Fitting a nanobody to a bacterial PTS EIIB domain

How can a binder cover nonpolar side chains while accommodating the charges that lie beside them? A nanobody faces this problem on its target, a bacterial PTS EIIB type-4 domain-containing protein, where leucine, isoleucine and methionine share a site with acidic and basic residues. All structures and binding effects here are computed estimates, untested by experiment.

Target sequence: MSVVLARIDNRLIHGQVLEAWVPHTQADCIVVASDKVAGEPLRRAVMTASVPKNIKLVIGGLTELAELVRQGMFAGRRVLLLFETSADALQGHRLGLPFDRLNLGNMHAGAGKLRCSCTISLDDDDIVNLRRLEEEQGVKIVSQCIPADRERPWRKLVQTGA

Starting nanobody: QVQLQESGGGLVQAGDSLRLSCTTSGSTFSDYSFGWFRQAPGEEREFGASITDEGYTLYADSVKGRFTISRDNAKNTVYLQMNSLKAEDTAVYYCAAGRFFVSRILRAFAYWGQGTQVTVSS

Folding the sequences together gives this model.
């Protein structure tokens, strides 16, 4: 299993992911790791309809996905791993989802309108969760909305946001 | 659009084995993940086991090592082999189906069978 991108994006599967990140990373599998989304059949159906047939889509709960990773379900796959929230990313990593880098995409309302720059606003819980991922779990955290954007260390968002 | 029918339930003694079957009709079987859930009298329906479209399996801790879920795509059938049955396994067992997901969450499954009673006497 190769996690070619692990990303927090509150929109999960949308144009930035499908049209920019999937081609850039050569992902052949998208994994949506969310207990909430796993329990929402209509939302899963919409995501399924939006993903091209040549890309495998798996939507699952955090504990279940971590177990299936251990069973080798994703062996040989180039996986684009999506989380809706920083809390899901932290818990997923603690459960054994195998990523050492995390990309911050959309993390608040208001994805960009045109060529779709991300909107990132971090609340106190996000800052705690991202610090734990970085400091306790050794995950490198950057923001980069699309591949064409400059990669920025996440802590620059806290220092320069406002 | 997918119809599920369980069979193979019955009365057995503690320590016995029993195999449940779930047959499907309607849509394409091979695209579906399946689960077995159970409901004891006066309790909520709970997860037992699930199997993905590719054959990967998940089990509740209470049945792991005793129950085995399997699928036969040629027969459009999912099985639950239950070994070393205990009185606590007494419940109505439901087969469930859903697409493109991995979950032990009851709401994740869109299609459900009518259930088959399993009673384990001590």
């Amino acid at each position: 299993m190769s996690v070619v991108l692990a990303r927090i994006d509150n929109r999960l599967i949308h144009g930035q992911v499908l049209e920019a990140w999937v081609p850039h990373t050569q992902a052949d599998c998208i994994v949506v790791a969310s207990d909430k989304v796993a329990g929402e059949p209509l939302r899963r159906a919409v995501m399924t309809a939006s993903v091209p047939k040549n890309i495998k889509l798996v939507i699952g709960g955090l504990t279940e996905l971590a177990e299936l990773v251990r069973q080798g379900m994703f062996a040989g796959r180039r996986v684009l791993l999506l989380f809706e929230t920083s809390a899901d990313a932290l818990q997923g990593h603690r459960l054994g989802l195998p990523f050492d880098r995390l990309n911050l995409g959309n993390m608040h309302a208001g994805a960009g309108k045109l060529r779709c720059s991300c909107t990132i606003s971090l609340d106190d819980d996000d800052i705690v969760n991202l610090r734990r991922l970085e400091e306790e779990q050794g995950v490198k955290i950057v923001s980069q909305c699309i591949p064409a954007d400059r990669e920025r260390p996440w802590r620059k968002l806290v220092q320069t946001g406002a | 659009q997918v119809q599920l029918q369980e069979s193979g339930g019955g009365l057995v003694q503690a320590g016995d084995s029993l195999r449940l079957s779930c047959t499907t009709s309607g849509s394409t079987f091979s695209d579906y993940s399946f689960g077995w859930f159970r409901q004891a009298p006066g309790e909520e329906r709970e997860f037992g086991a699930s199997i993905t479209d590719e054959g990967y399996t998940l089990y509740a801790d209470s049945v792991k090592g005793r129950f085995t879920i399997s699928r036969d795509n040629a027969k459009n059938t999912v099985y639950l082999q239950m070994n070393s049955l205990k009185a606590e396994d007494t419940a109505v067992y439901y087969c469930a189906a859903g697409r493109f997901f991995v979950s032990r969450i009851l709401r994740a499954f869109a299609y459900w069978g009518q259930g088959t009673q399993v009673t384990v006497s001590s």

Numbering is sequential along each chain, with no antibody scheme. The nanobody engages through CDR2 (positions in the 50s) and CDR3 (here, positions 98 to 110). Each mutant carries replacements in the template, the best nanobody so far, which changes only where stated.

Problem: Binder L58 rests against target E64, E67 and L68, and binder F101 against target R44 and I59. What do L58V and F101Y do together?

Solution: They are predicted to weaken binding. Valine reaches only L68 and tyrosine merely grazes I59, so lost packing at either position may be responsible.

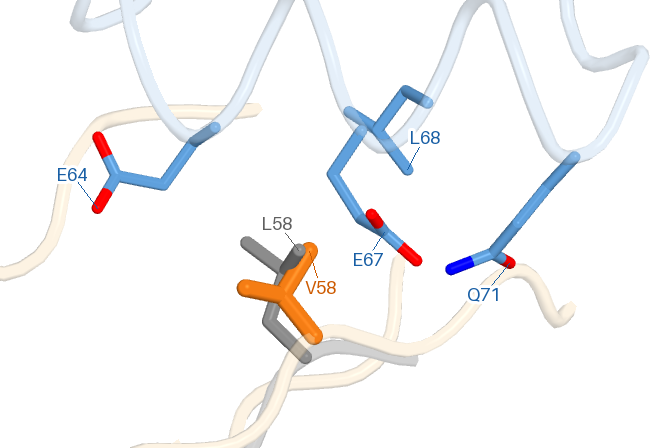
L58V near target E64, E67, L68 and Q71, with the old side chain gray, the new one orange and target residues blue. Each close-up shows one of several predicted models, with close polar atoms joined by dashes; a bond that most other predictions lack is treated as absent in the text.

Problem: Binder I105 only brushes target D35. How does I105W fare?

Solution: Predicted binding is essentially unchanged. Tryptophan also just brushes D35, so its bulk apparently finds nothing more to cover.

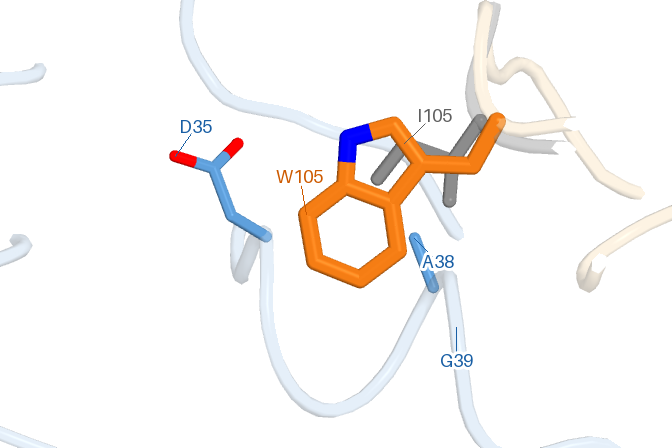
I105W near target D35, A38 and G39.

Problem: Binder Y56 lies against target Q71, G72 and M73 and hydrogen-bonds to the G72 backbone, while binder L58 meets target E64, E67 and L68. What follows from Y56F with L58F?

Solution: The pair is predicted to diminish binding. No reliable pose emerges, so the missing hydroxyl and the bulkier ring at 58 are only possible causes.

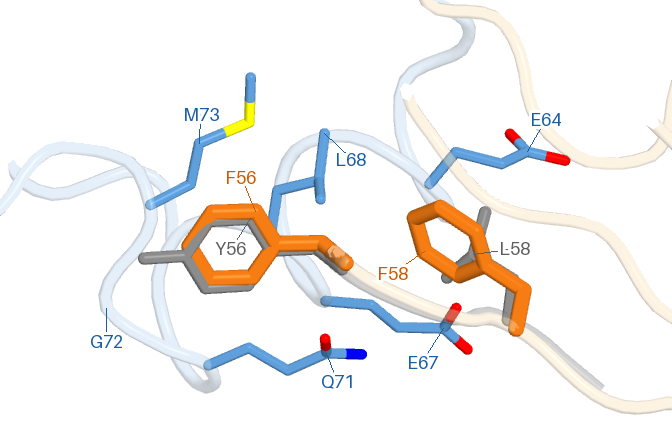
Y56F and L58F near target E64, E67, L68, Q71, G72 and M73.

Problem: What does Y56L do where the tyrosine covers target Q71, G72 and M73?

Solution: It is predicted to weaken binding. Leucine touches target L68 and M73, and binder T52 gains contact with L68, but this probably cannot repay the lost hydrogen bond and packing at Q71 and G72.

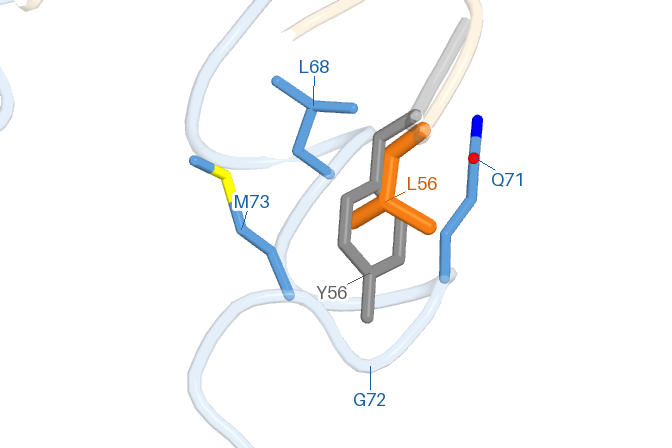
Y56L near target L68, Q71, G72 and M73.

Problem: The backbone of binder A108 hydrogen-bonds to target R44. How does A108G fare?

Solution: It is predicted to strengthen binding greatly, and this mutant becomes the template. Glycine makes the same bond, so contacts do not explain the gain. Removing the methyl may relieve crowding or backbone strain.

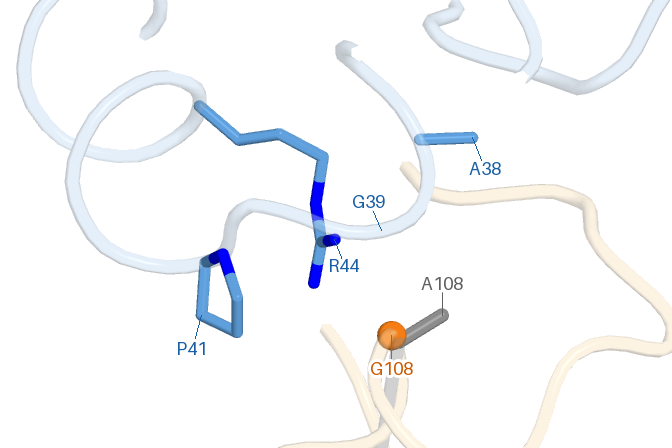
A108G near target A38, G39, P41 and R44.

Problem: Binder Y56 bonds to target G72, and binder R104 now forms salt bridges with target E64 and E67. What happens with Y56Q and R104H?

Solution: Binding is predicted to weaken sharply, and the pose is too uncertain to interpret. Losing the aromatic ring, the dependable positive charge or both may matter.

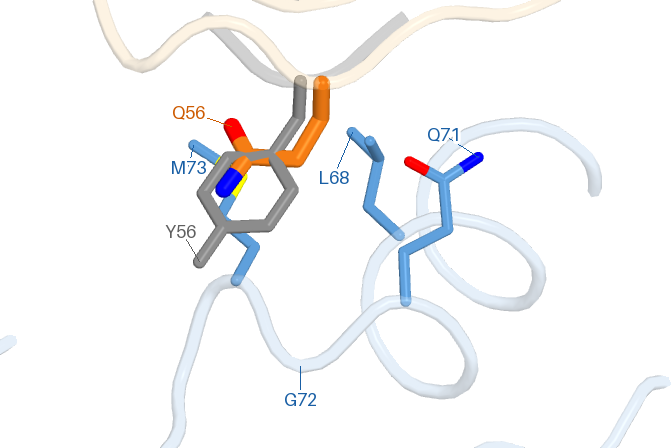
Y56Q near target L68, Q71, G72 and M73.

Problem: Binder F101 now contacts target A38 and R44, and binder R107 touches target G39. What do F101V and R107K do?

Solution: Together they are predicted to boost binding, and both enter the template. The new residues keep those partners, while binder V102 loses its backbone hydrogen bond to target G61. These contacts neither explain the gain nor single out one replacement.

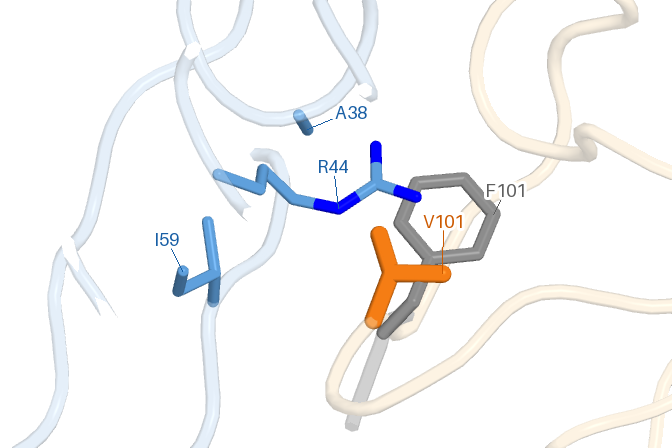
F101V near target A38, R44 and I59.

Problem: Binder F100 leans on target T48 and pairs backbones with target I59, while binder K107 touches target G39. What about F100Y with K107R?

Solution: This mutant is predicted to diminish binding. Those contacts persist and binder V102 regains its bond to target G61, leaving the decline unexplained.

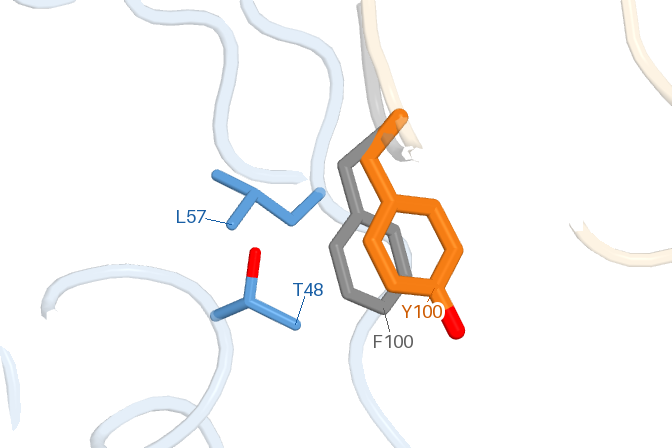
F100Y near target T48 and L57.

Problem: How does Y56D fare, replacing the ring that lies on target Q71, G72 and M73?

Solution: It is predicted to weaken binding greatly. Aspartate keeps only M73, which binder T52 releases. Binder V102 trades target V58 and L65 for E64 and the G61 bond. A short, charged side chain probably covers this patch poorly.

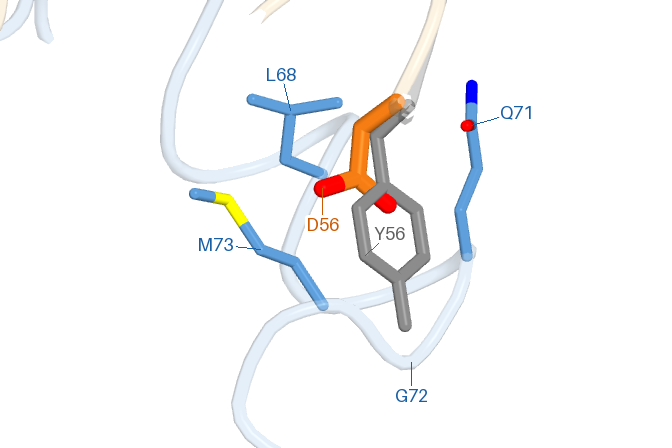
Y56D near target L68, Q71, G72 and M73.

Problem: Binder R99 grazes target R44, while binder R104 rests on target E64 and forms a salt bridge with E67. What do R99E and R104V do?

Solution: Predicted binding holds about steady. Glutamate still only grazes R44, and valine keeps the E64 contact without the salt bridge. That bridge may be dispensable, unless the replacements offset each other.

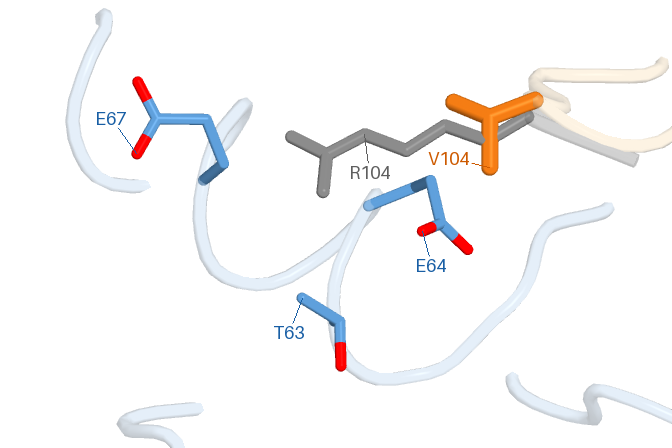
R104V near target T63, E64 and E67.

Problem: Binder Y56 hydrogen-bonds to target G72, and the binder G108 backbone to target R44. What follows from Y56R with G108R?

Solution: They are predicted to diminish binding severely. The complex cannot be placed with confidence, but losing the ring and adding positive charge near R44 are plausible costs.

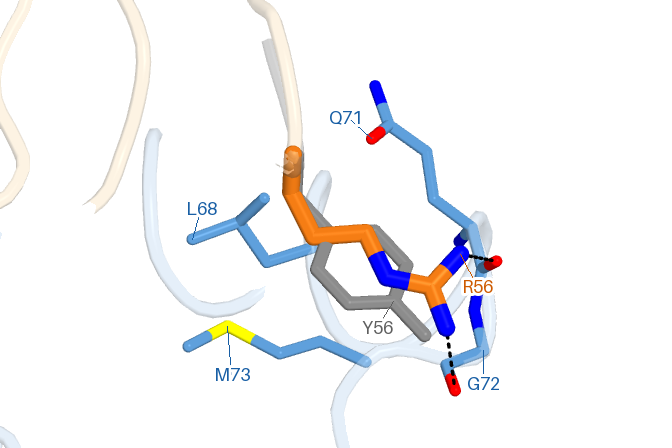
Y56R near target L68, Q71, G72 and M73.

Problem: What does G108D do where the glycine backbone bonds to target R44?

Solution: It is predicted to weaken binding. Aspartate touches target A38 but loses the R44 bond and forms no salt bridge, while binder K107 leaves target G39. The side chain may displace the loop.

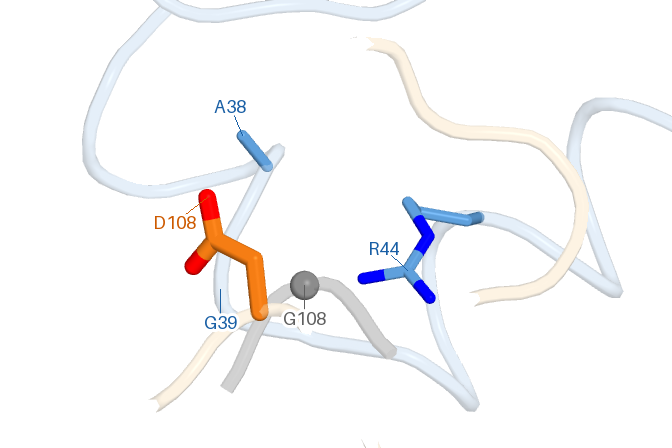
G108D near target A38, G39 and R44.

Problem: Binder R104 engages target E64 and E67, and binder G108 bonds to target R44. How do R104G and G108E fare?

Solution: Binding is predicted to weaken greatly. G104 has no steady partner, and E108 touches R44 without the backbone bond. Binder I105 gains target A38 and G39, and binder K107 gains target P41, but binder T52, D53 and F100 lose their links to target M73, K56 and I59, respectively. This suggests the whole interface shifts.

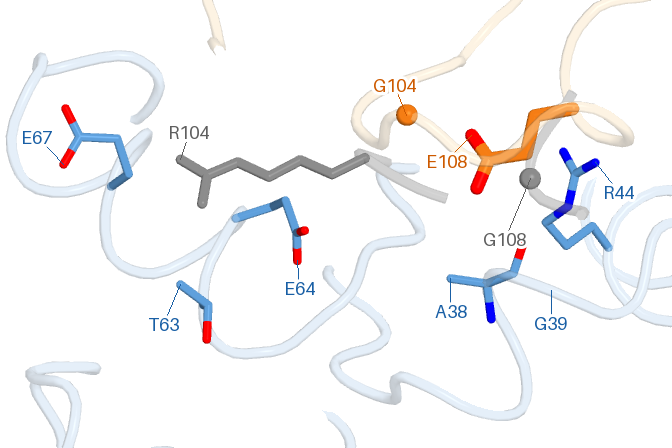
G108E and R104G near target A38, G39, R44, E64 and E67.

Problem: What does Y56V do where the tyrosine meets target Q71, G72 and M73?

Solution: It is predicted to diminish binding sharply. No trustworthy pose results, though valine is probably too short for this patch and has no hydroxyl to offer G72.

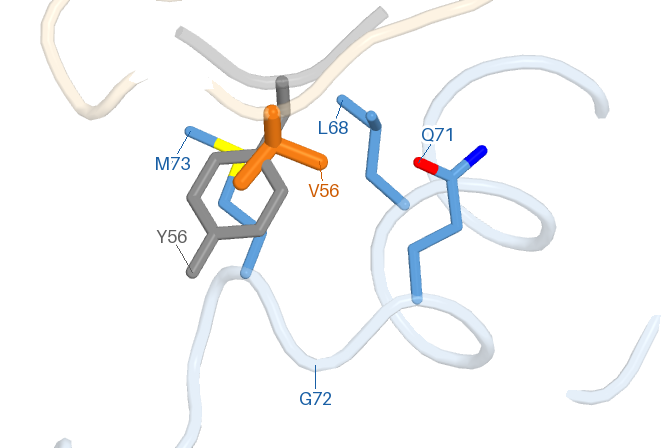
Y56V near target L68, Q71, G72 and M73.

Problem: Binder T57 hydrogen-bonds through its backbone to target Q71. What about T57N?

Solution: Little change in binding is predicted. Asparagine keeps the bond, and binder F100 gains contact with target L57. A backbone interaction plausibly tolerates either side chain.

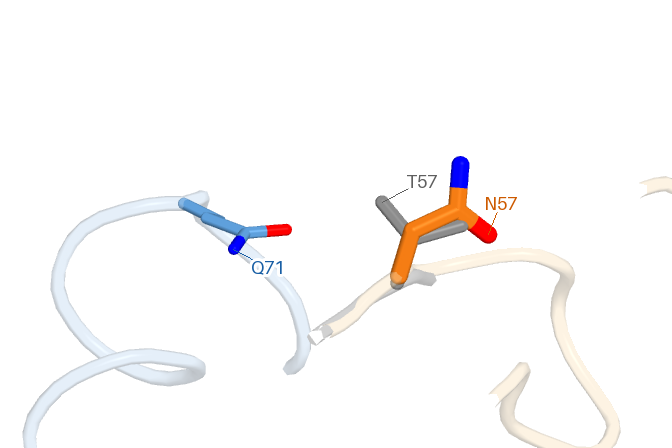
T57N near target Q71.

Problem: Binder E54 forms salt bridges with target K56 and R77, and binder R99 skims target R44. What do E54I and R99Y do?

Solution: They are predicted to weaken binding greatly. Isoleucine touches target M73 and tyrosine target T48, while binder V102 again exchanges target V58 and L65 for E64 and the G61 bond. The lost salt bridges are a likely cause, though E54I is not tried alone.

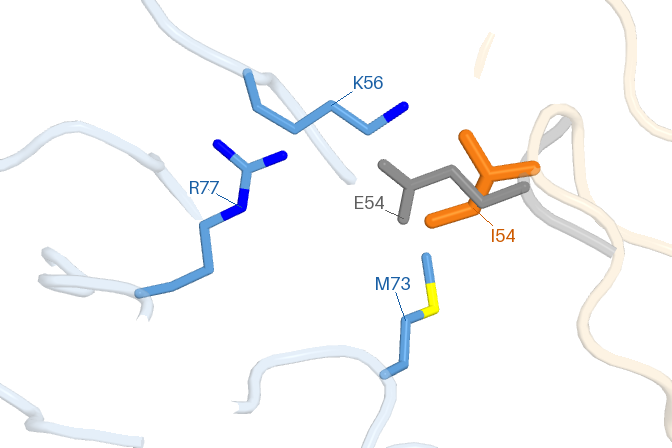
E54I near target K56, M73 and R77.

Problem: Binder F100 contacts target T48 and the I59 backbone, and binder G108 bonds to target R44. How do F100M and G108L fare?

Solution: This pair is predicted to diminish binding severely. Methionine keeps its predecessor's contacts and adds target L57. Leucine meets target A38 and R44 but loses the backbone bond, and binder V101 leaves A38. Crowding at 108 is plausible, although methionine may contribute.

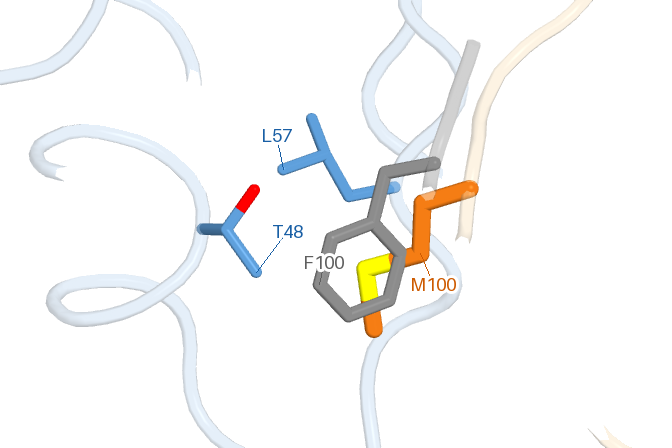
F100M near target T48 and L57.

Problem: Binder G98 has no lasting target contact, and binder A110 just reaches target P41. What do G98V and A110D do?

Solution: They are predicted to strengthen binding, and both join the template. D110 forms a salt bridge with target R44, which V98 grazes. Binder K107 takes over from G108 in bonding its backbone to R44, binder F100 gains target L57, and binder V101 loses target A38. The charge pair is a likely help, but neither replacement is tried alone.

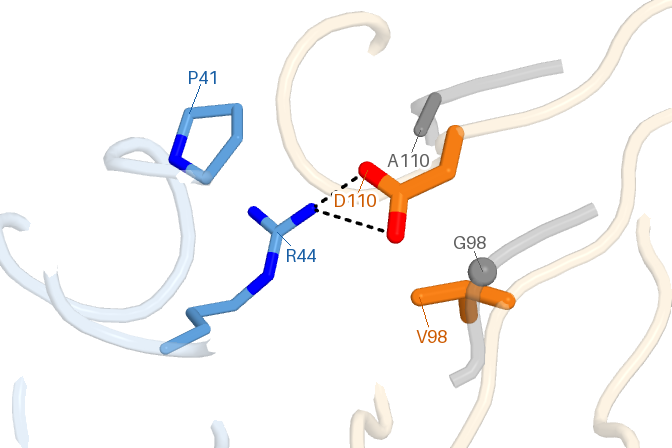
A110D and G98V near target P41 and R44.

The best design overall carries G98V, F101V, R107K, A108G and A110D. It is predicted to bind far more strongly than the start, with a confidently modeled interface.

Final nanobody: QVQLQESGGGLVQAGDSLRLSCTTSGSTFSDYSFGWFRQAPGEEREFGASITDEGYTLYADSVKGRFTISRDNAKNTVYLQMNSLKAEDTAVYYCAAVRFVVSRILKGFDYWGQGTQVTVSS

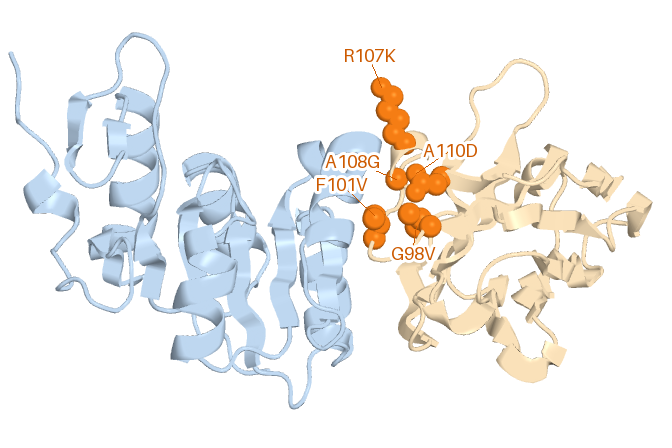
The final complex, with the target pale blue, the binder pale orange and side chains that differ from the start as orange spheres.

In CDR2, the predictions favor tyrosine at 56, combining a ring against target Q71, G72 and M73 with a hydrogen bond to G72. Acidic binder D53 and E54 face target K56, with E54 also reaching R77, and binder L58 lies along the target helix bearing E64, E67 and L68.

In CDR3, the favored design uses nonpolar residues at 100 to 102, where F100 and V102 pair backbones with target I59 and V102 covers target V58, L65 and L68. Glycine at 108 is the clearest single gain, whereas V101 with K107, and V98 with D110, are supported only as pairs. Positions 57 and 105 tolerate the replacements tried, as do 99 and 104 jointly. The predictions argue against replacing Y56 or adding a side chain at 108 and, less directly, against removing the acid at 54. To pair a charge with target R44, they favor an aspartate at 110 over one at 108.